Side-chain substitutions in a minibinder against sll0189

The target is the UPF0102 protein sll0189 from Cyanophyceae.

Target sequence: MTDLGQAGESLVAAWLEQQGGKILQQRWRSPWGEIDLITHFPDTKIIAFVEVKTRSGGNWDQGGLLAVNARKQEKIWQTANHFLASQPQWSDWNCRFDVMIVFSQGSVPTGENAEGKFANLPTNFQMGQTIVWQGYRLRLEQYLTDAFGG

Starting binder sequence: EEVYEVLEVVPVIAIVPDEHGRRVTARASLFIVRTPAGEEMARLVAMVRREAGGFKRFNKEMPLSDLQ

This is the structural model for those sequences.
Amino acid sequence: MTDLGQAGESLVAAWLEQQGGKILQQRWRSPWGEIDLITHFPDTKIIAFVEVKTRSGGNWDQGGLLAVNARKQEKIWQTANHFLASQPQWSDWNCRFDVMIVFSQGSVPTGENAEGKFANLPTNFQMGQTIVWQGYRLRLEQYLTDAFGG
Amino acid sequence: EEVYEVLEVVPVIAIVPDEHGRRVTARASLFIVRTPAGEEMARLVAMVRREAGGFKRFNKEMPLSDLQ
Repeated sequence: MTDLGQAGESLVAAWLEQQGGKILQQRWRSPWGEIDLITHFPDTKIIAFVEVKTRSGGNWDQGGLLAVNARKQEKIWQTANHFLASQPQWSDWNCRFDVMIVFSQGSVPTGENAEGKFANLPTNFQMGQTIVWQGYRLRLEQYLTDAFGG
Repeated sequence: EEVYEVLEVVPVIAIVPDEHGRRVTARASLFIVRTPAGEEMARLVAMVRREAGGFKRFNKEMPLSDLQ
């Protein structure tokens, strides 16, 4: 069974692809930390380092919770530098740090089946639309481009 | 499709050009890397804020002899 964080991240990956992005890495690790999604957008020649924040329950505020605290931002910054240093083919690309807020409305009480192993990624869905995905009822709340780093 | 192995990282302060060519002080990282062919070299990497948002990347490769 896929956990909530993994389900949220894969849904965000599908949405980024709808926006013309191409996923370079998921859960890419360095000695300093991990980046949830690394995506490039060929049309604008940008690499986006995306943090996925999956939320549930009543701890929501007007901007969502503060998206990424300073310590986490520093870890993501150092991890992005590590990625870029190891991938010389991206030397000419600009980059940015994005945050996607995902809201979970809870688990869907359905039995496991072969569809979980062969399920297609969702397509043609909109921000704010409730999607049943990998055993969870999810919606993408807000995509914050260039959300941190100064 | 080359992937370098990162052997070491050293945080440094560097003077690098911004998107307009102006010299700015930036946080940078000096990476010691190994290419797939086994060559070791340094890469100086910084990210400099852009007016339109996001970051312009600064990258400079240099031989290890330049660090001695």

Every structure and binding effect described here is computed, and none is measured.

Design 1. In what direction, if any, does R to N at position 49 of the binder move binding?

Result: Downward, by prediction. In the starting binder, R49 on strand 3 forms a salt bridge with target D146. Asparagine is shorter and neutral, so losing that charge pair is the likely cost, although the variant cannot be placed reliably on the target. The starting binder remains the incumbent, the best design so far and the basis for each substitution.

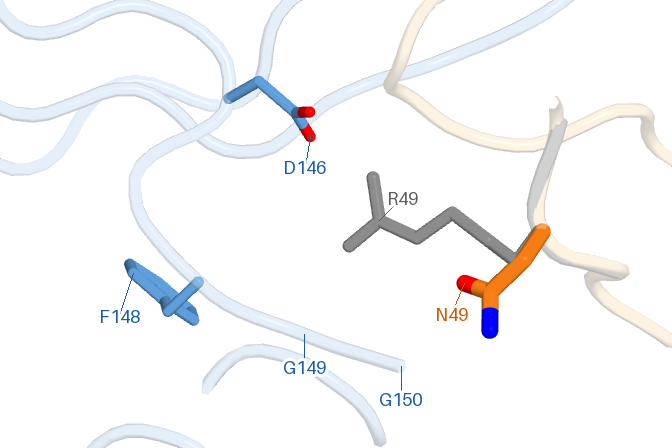
R to N at position 49, with the old side chain in gray, the new one in orange, and target D146, F148, G149 and G150 in blue. Only one of the repeated predictions is pictured each time, with dashes for its possible hydrogen bonds; the text goes by what most predictions agree on, which may be fewer bonds.

Design 2. Is the variant with R to A at position 43 a stronger binder than the incumbent?

Result: No, it is predicted to be weaker. Binder R43, on strand 3, hydrogen bonds to target S91 and to the backbone of L84 and A85, and rests against P88. The variant's pose is uncertain, but a methyl side chain cannot supply those bonds, which may explain the decline.

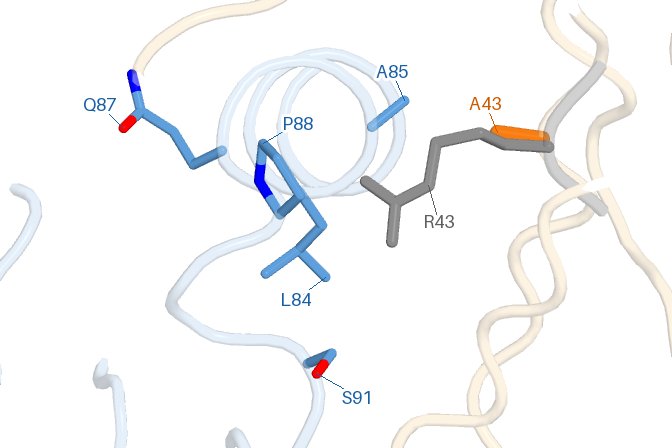
R to A at position 43, with target L84, A85, P88 and S91.

Design 3. In your opinion, does F to D at position 55 push affinity up or down?

Result: Down, as computed. Binder F55, on strand 4, lies against target W77, F97 and G149, while its backbone hydrogen bonds to that of C95. No dependable pose emerges for the variant. A small, charged carboxylate is probably a poor partner for this aromatic patch.

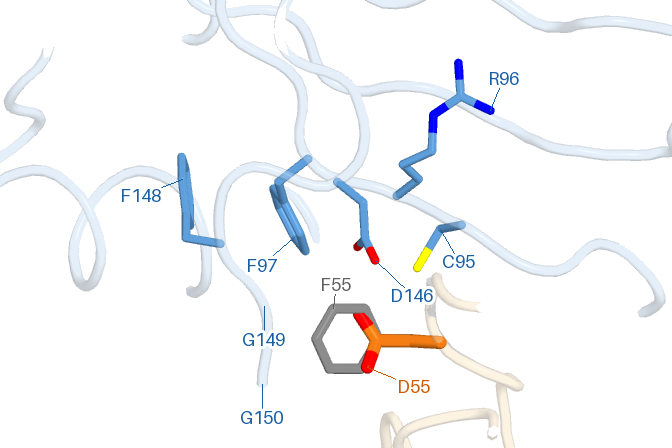
F to D at position 55, with target C95, F97 and G149.

Design 4. Should V to Q at position 9 go into affinity maturation?

Result: Yes; it is predicted to boost binding greatly. On strand 1, binder V9 touches only target W32. Glutamine keeps that contact and adds hydrogen bonds to target W32, Q78, H82 and the Q78 backbone. Its longer reach and its amide, which both donates and accepts bonds, seem to suit these polar groups. Binder V6 also meets target S86, and binder P11 meets target W32. This design becomes the incumbent.

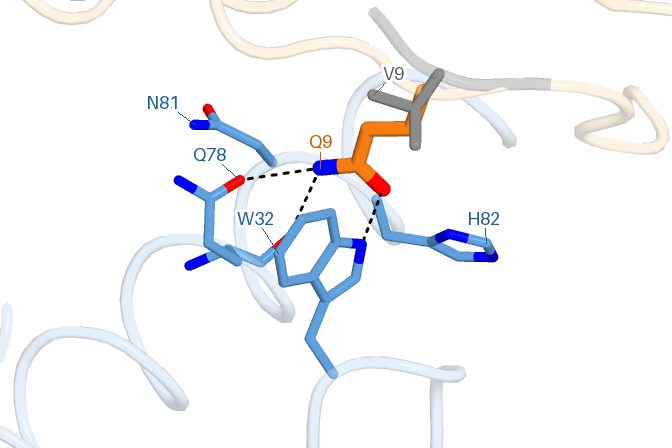
V to Q at position 9, with target W32, Q78, N81 and H82.

Design 5. With E to Q at position 1, is binding tightened or loosened?

Result: Seemingly neither, in the model. Binder E1, in a loop, only grazes target Q89, whereas glutamine hydrogen bonds to it. Binder R49 gains a bond to the target G150 backbone. However, binder Q9 loses its bonds to target W32 and H82, and binder P11 leaves W32, so the changes may cancel. The incumbent stays.

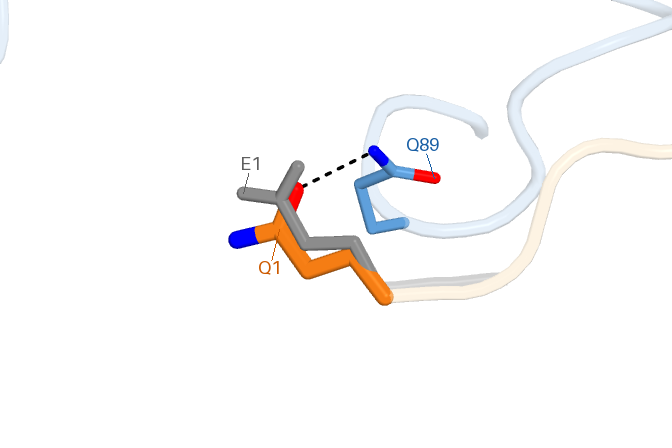
E to Q at position 1, with target Q89.

Design 6. Which way, if at all, does F to H at position 55 move binding?

Result: Sharply downward, by prediction. Histidine keeps phenylalanine's contacts with target W77, F97 and G149 and the backbone bond to C95. It stops packing against C95 and adds a bond to the G149 backbone. Elsewhere, binder M47 parts from target A80 and N81, while binder S29 bonds to N81. Poorer packing in this design may contribute, but the contacts do not explain so large a drop. The incumbent keeps F55.

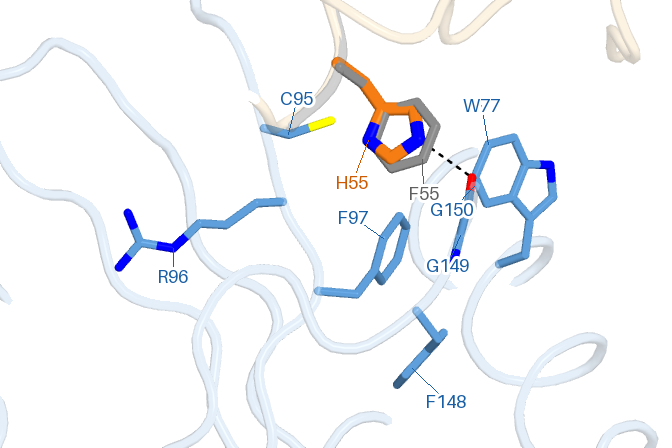
F to H at position 55, with target W77, C95, F97 and G149.

Design 7. Does R to I at position 57 give a stronger binder than the incumbent?

Result: Yes, it is predicted to be stronger. Binder R57, on strand 4, touches target L84 and S91 and bonds to the W90 backbone. Isoleucine gives up that bond but contacts target L84, S91, W93, N94 and C95, and forms a backbone-to-backbone hydrogen bond with W93. Its branched, nonpolar side chain favors strand geometry, which plausibly helps the backbones pair. Binder M47, R49 and F55 gain contacts, while Q9 and P11 lose some. The new incumbent carries Q9 and I57.

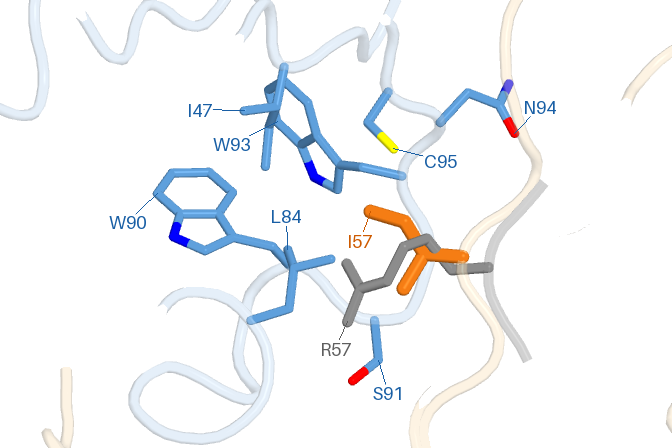
R to I at position 57, with target L84, W90, S91, W93, N94 and C95.

Design 8. Would you expect M to Y at position 47 to push affinity up or down?

Result: Far down, as computed. Binder M47, on strand 3, sits among target W77, A80, L84, C95 and F97. Tyrosine keeps all but A80 and adds packing and hydrogen bonds with N81. Binder R49 loses its bond to the target G149 backbone, and binder I57 leaves target S91. The rigid, bulky ring may fit poorly where flexible methionine adapts, whatever bonds it adds.

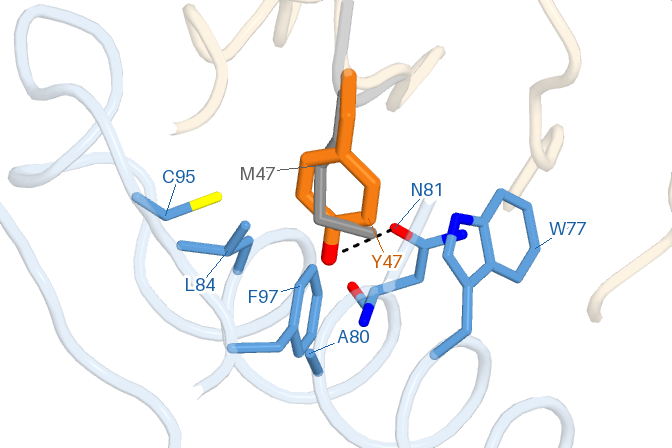
M to Y at position 47, with target W77, A80, N81, L84, C95 and F97.

Design 9. Does S to L at position 29 belong in affinity maturation?

Result: No; it is predicted to undermine binding severely. Binder S29, on strand 2, only brushes target Q78 and N81. Leucine may be too large and nonpolar for the space beside these amides, but there is no trustworthy pose to confirm this.

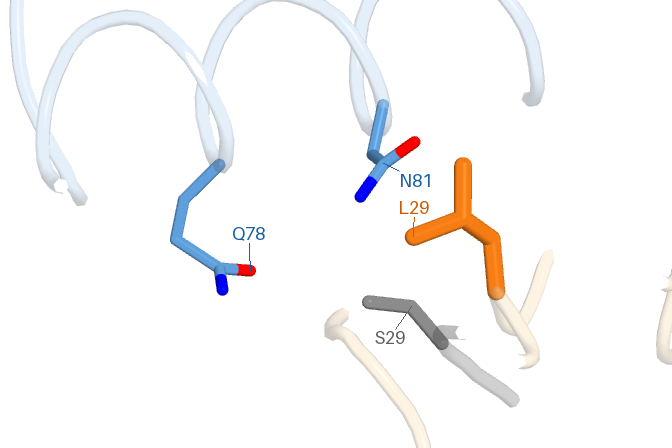
S to L at position 29, laid onto the earlier design's pose, with target Q78 and N81.

Design 10. With Y to F at position 4, does binding tighten or loosen?

Result: Neither, by the look of the prediction. Both residues in this binder loop lie against target S86 and P88 and share a backbone hydrogen bond with S86. The tyrosine hydroxyl appears dispensable, and the incumbent stands.

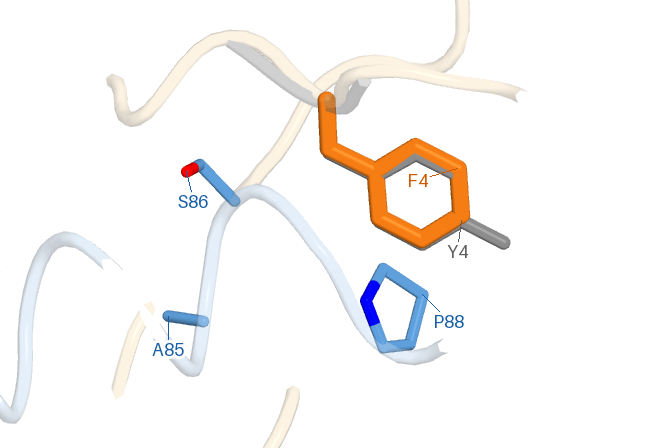
Y to F at position 4, with target A85, S86 and P88.

Design 11. In what direction, if any, does I to E at position 57 shift binding?

Result: Downward, in the model. Glutamate retains target L84 and S91 but loses isoleucine's packing with W93, N94 and C95, along with the backbone bond to W93. Binder Q9 and R43 gain contacts, while M47, R49 and F55 lose some. This supports the inference that a nonpolar, strand-favoring residue suits the position.

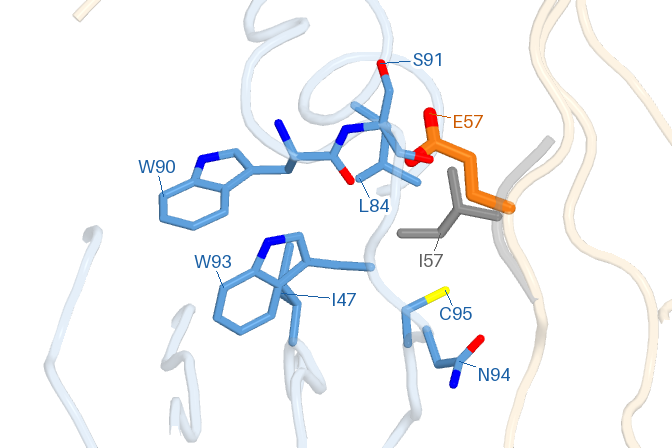
I to E at position 57, with target L84, S91, W93, N94 and C95.

Design 12. Is the variant with V to L at position 6 a stronger binder than the incumbent?

Result: No, it is computed to be weaker. Binder V6, on strand 1, touches target H82, and leucine also reaches A85 and S86. Binder S29 and F55 gain packing too, so the contacts leave the decline unexplained.

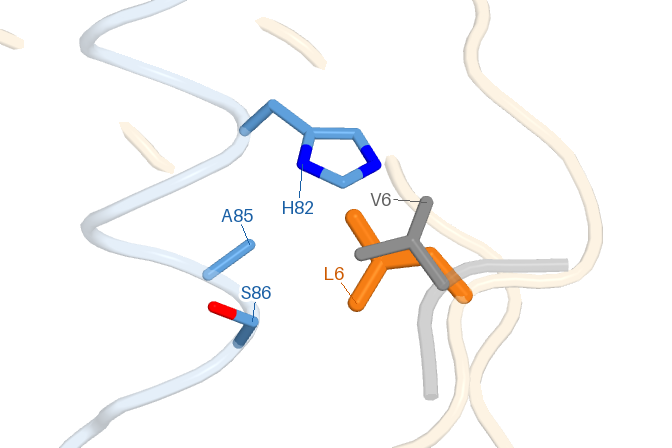
V to L at position 6, with target H82, A85 and S86.

Design 13. What is your view: does F to L at position 55 push affinity up or down?

Result: Neither direction, the prediction suggests. Leucine keeps target W77 and F97 and the backbone bond with C95, trading contact with G149 and G150 for packing against C95. An aromatic ring thus seems unnecessary if the side chain still reaches the target's rings. The incumbent is unchanged.

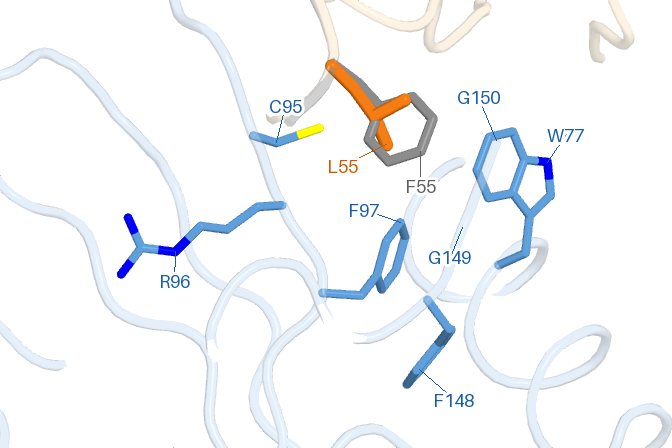
F to L at position 55, with target W77, C95, F97, G149 and G150.

Design 14. Should affinity maturation include V to I at position 33?

Result: No; it is expected to undermine binding. Binder V33, on strand 2, scarcely reaches target A85, and isoleucine makes no consistent target contact. Binder Q9 and F55 gain contacts elsewhere, so the interface offers no clear reason for the loss.

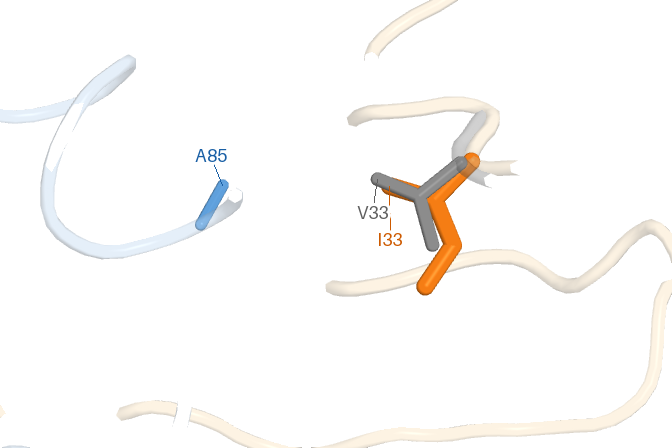
V to I at position 33, with target A85.

Design 15. With V to L at position 33, is binding tightened or loosened?

Result: Seemingly neither, as modelled. Leucine turns valine's glancing touch on target A85 into packing, and binder F55 gains target C95. Binder R43 loses target P88, perhaps offsetting these gains. The incumbent keeps V33.

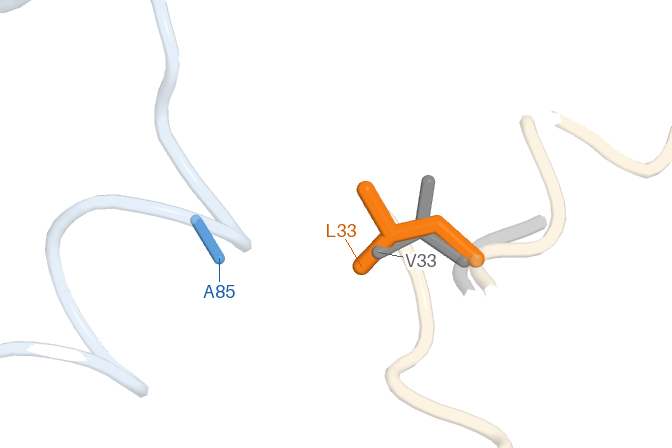
V to L at position 33, with target A85.

Design 16. Which way, if any, does F to P at position 55 move binding?

Result: Downward, by prediction. Proline stays against target C95 but loses W77, F97, G149 and G150. Binder R49 also loses its salt bridge with target D146. Proline's compact ring is probably too short to cover the aromatic patch and may disturb the neighboring strand.

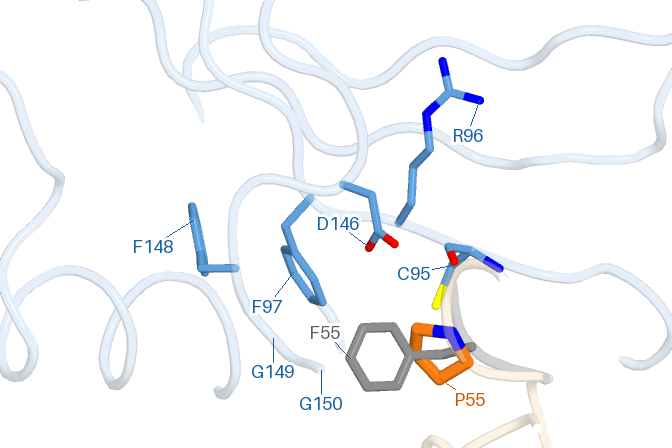
F to P at position 55, with target C95, F97, D146 and G149.

Design 17. Does V to M at position 3 make a stronger binder than the incumbent?

Result: No, the two are predicted to be equivalent. Binder V3, in a loop, skims target S86 and Q87, while the longer methionine lies against W28 and Q87. Binder R43 loses target P88. The added loop contacts appear to bring no net benefit, and the incumbent stays.

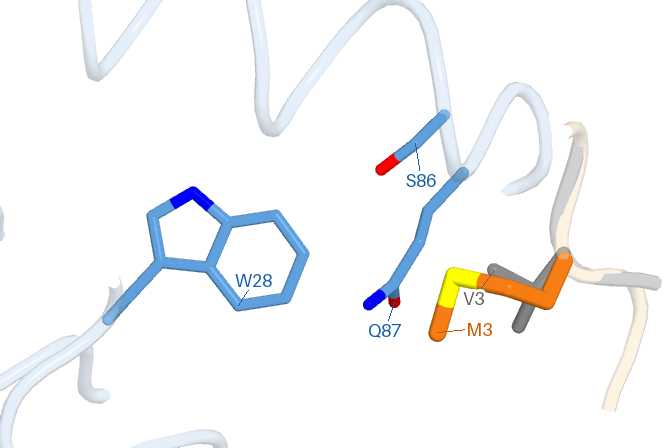
V to M at position 3, with target W28, S86 and Q87.

Design 18. In your opinion, does F to H at position 55, now alongside binder I57, push affinity up or down?

Result: Up, as computed. Histidine keeps target W77, F97 and G149 and the backbone bond with C95, gives up G150, and hydrogen bonds to the G149 backbone. Binder R49 trades its own bond to G149 for packing against G150, and binder P11 regains target W32. This design becomes the incumbent.

Histidine makes the same contacts in design 6, which differs only in having binder R57, so its effect seems to depend on position 57. One possible clue is that binder M47 keeps its contact with target A80 here, though that hardly explains the whole reversal.

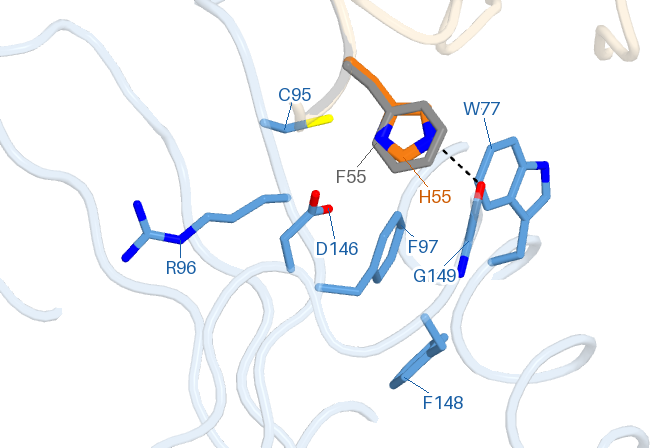
F to H at position 55, with target W77, C95, F97, D146 and G149.

The best design overall combines V to Q at position 9, R to I at position 57 and F to H at position 55. It is predicted to bind far better than the starting binder, and its interface is modelled with confidence.

Final binder sequence: EEVYEVLEQVPVIAIVPDEHGRRVTARASLFIVRTPAGEEMARLVAMVRREAGGHKIFNKEMPLSDLQ

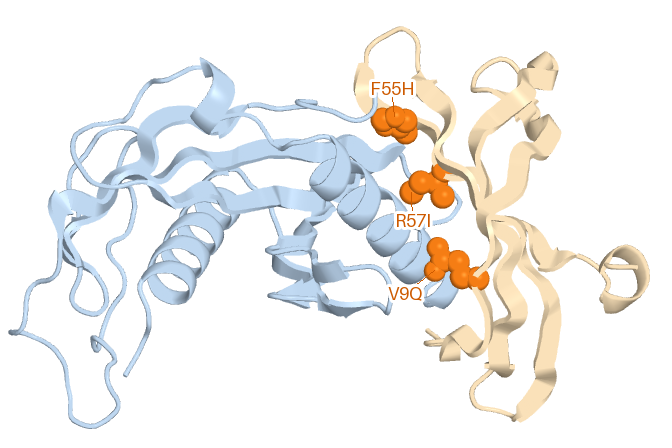
The whole final complex, with the target in pale blue, the binder in pale orange and the side chains that differ from the start as orange spheres.

Against this target, the predictions favor a largely nonpolar center with polar partners around it. At the center, flexible binder M47 covers target W77, L84 and F97, while branched I57 and position 55 pair their backbones with target W93 and C95. Position 55 needs to reach the target's aromatic rings: phenylalanine or leucine serves, and histidine does better with I57 but far worse with R57. Around the center, they favor binder Q9 for hydrogen bonds to target W32 and Q78, and binder R49 for the charge of target D146. Arginine is also preferred to alanine at position 43, although it is not among the final modelled contacts.

The predictions disfavor aspartate or proline at binder position 55, glutamate at 57, tyrosine at 47, leucine at 6 or 29, and isoleucine at 33. The substitutions tried at loop positions 1, 3 and 4 make little difference. Added contacts alone do not ensure better predicted binding, so each side chain is best judged together with its neighbors.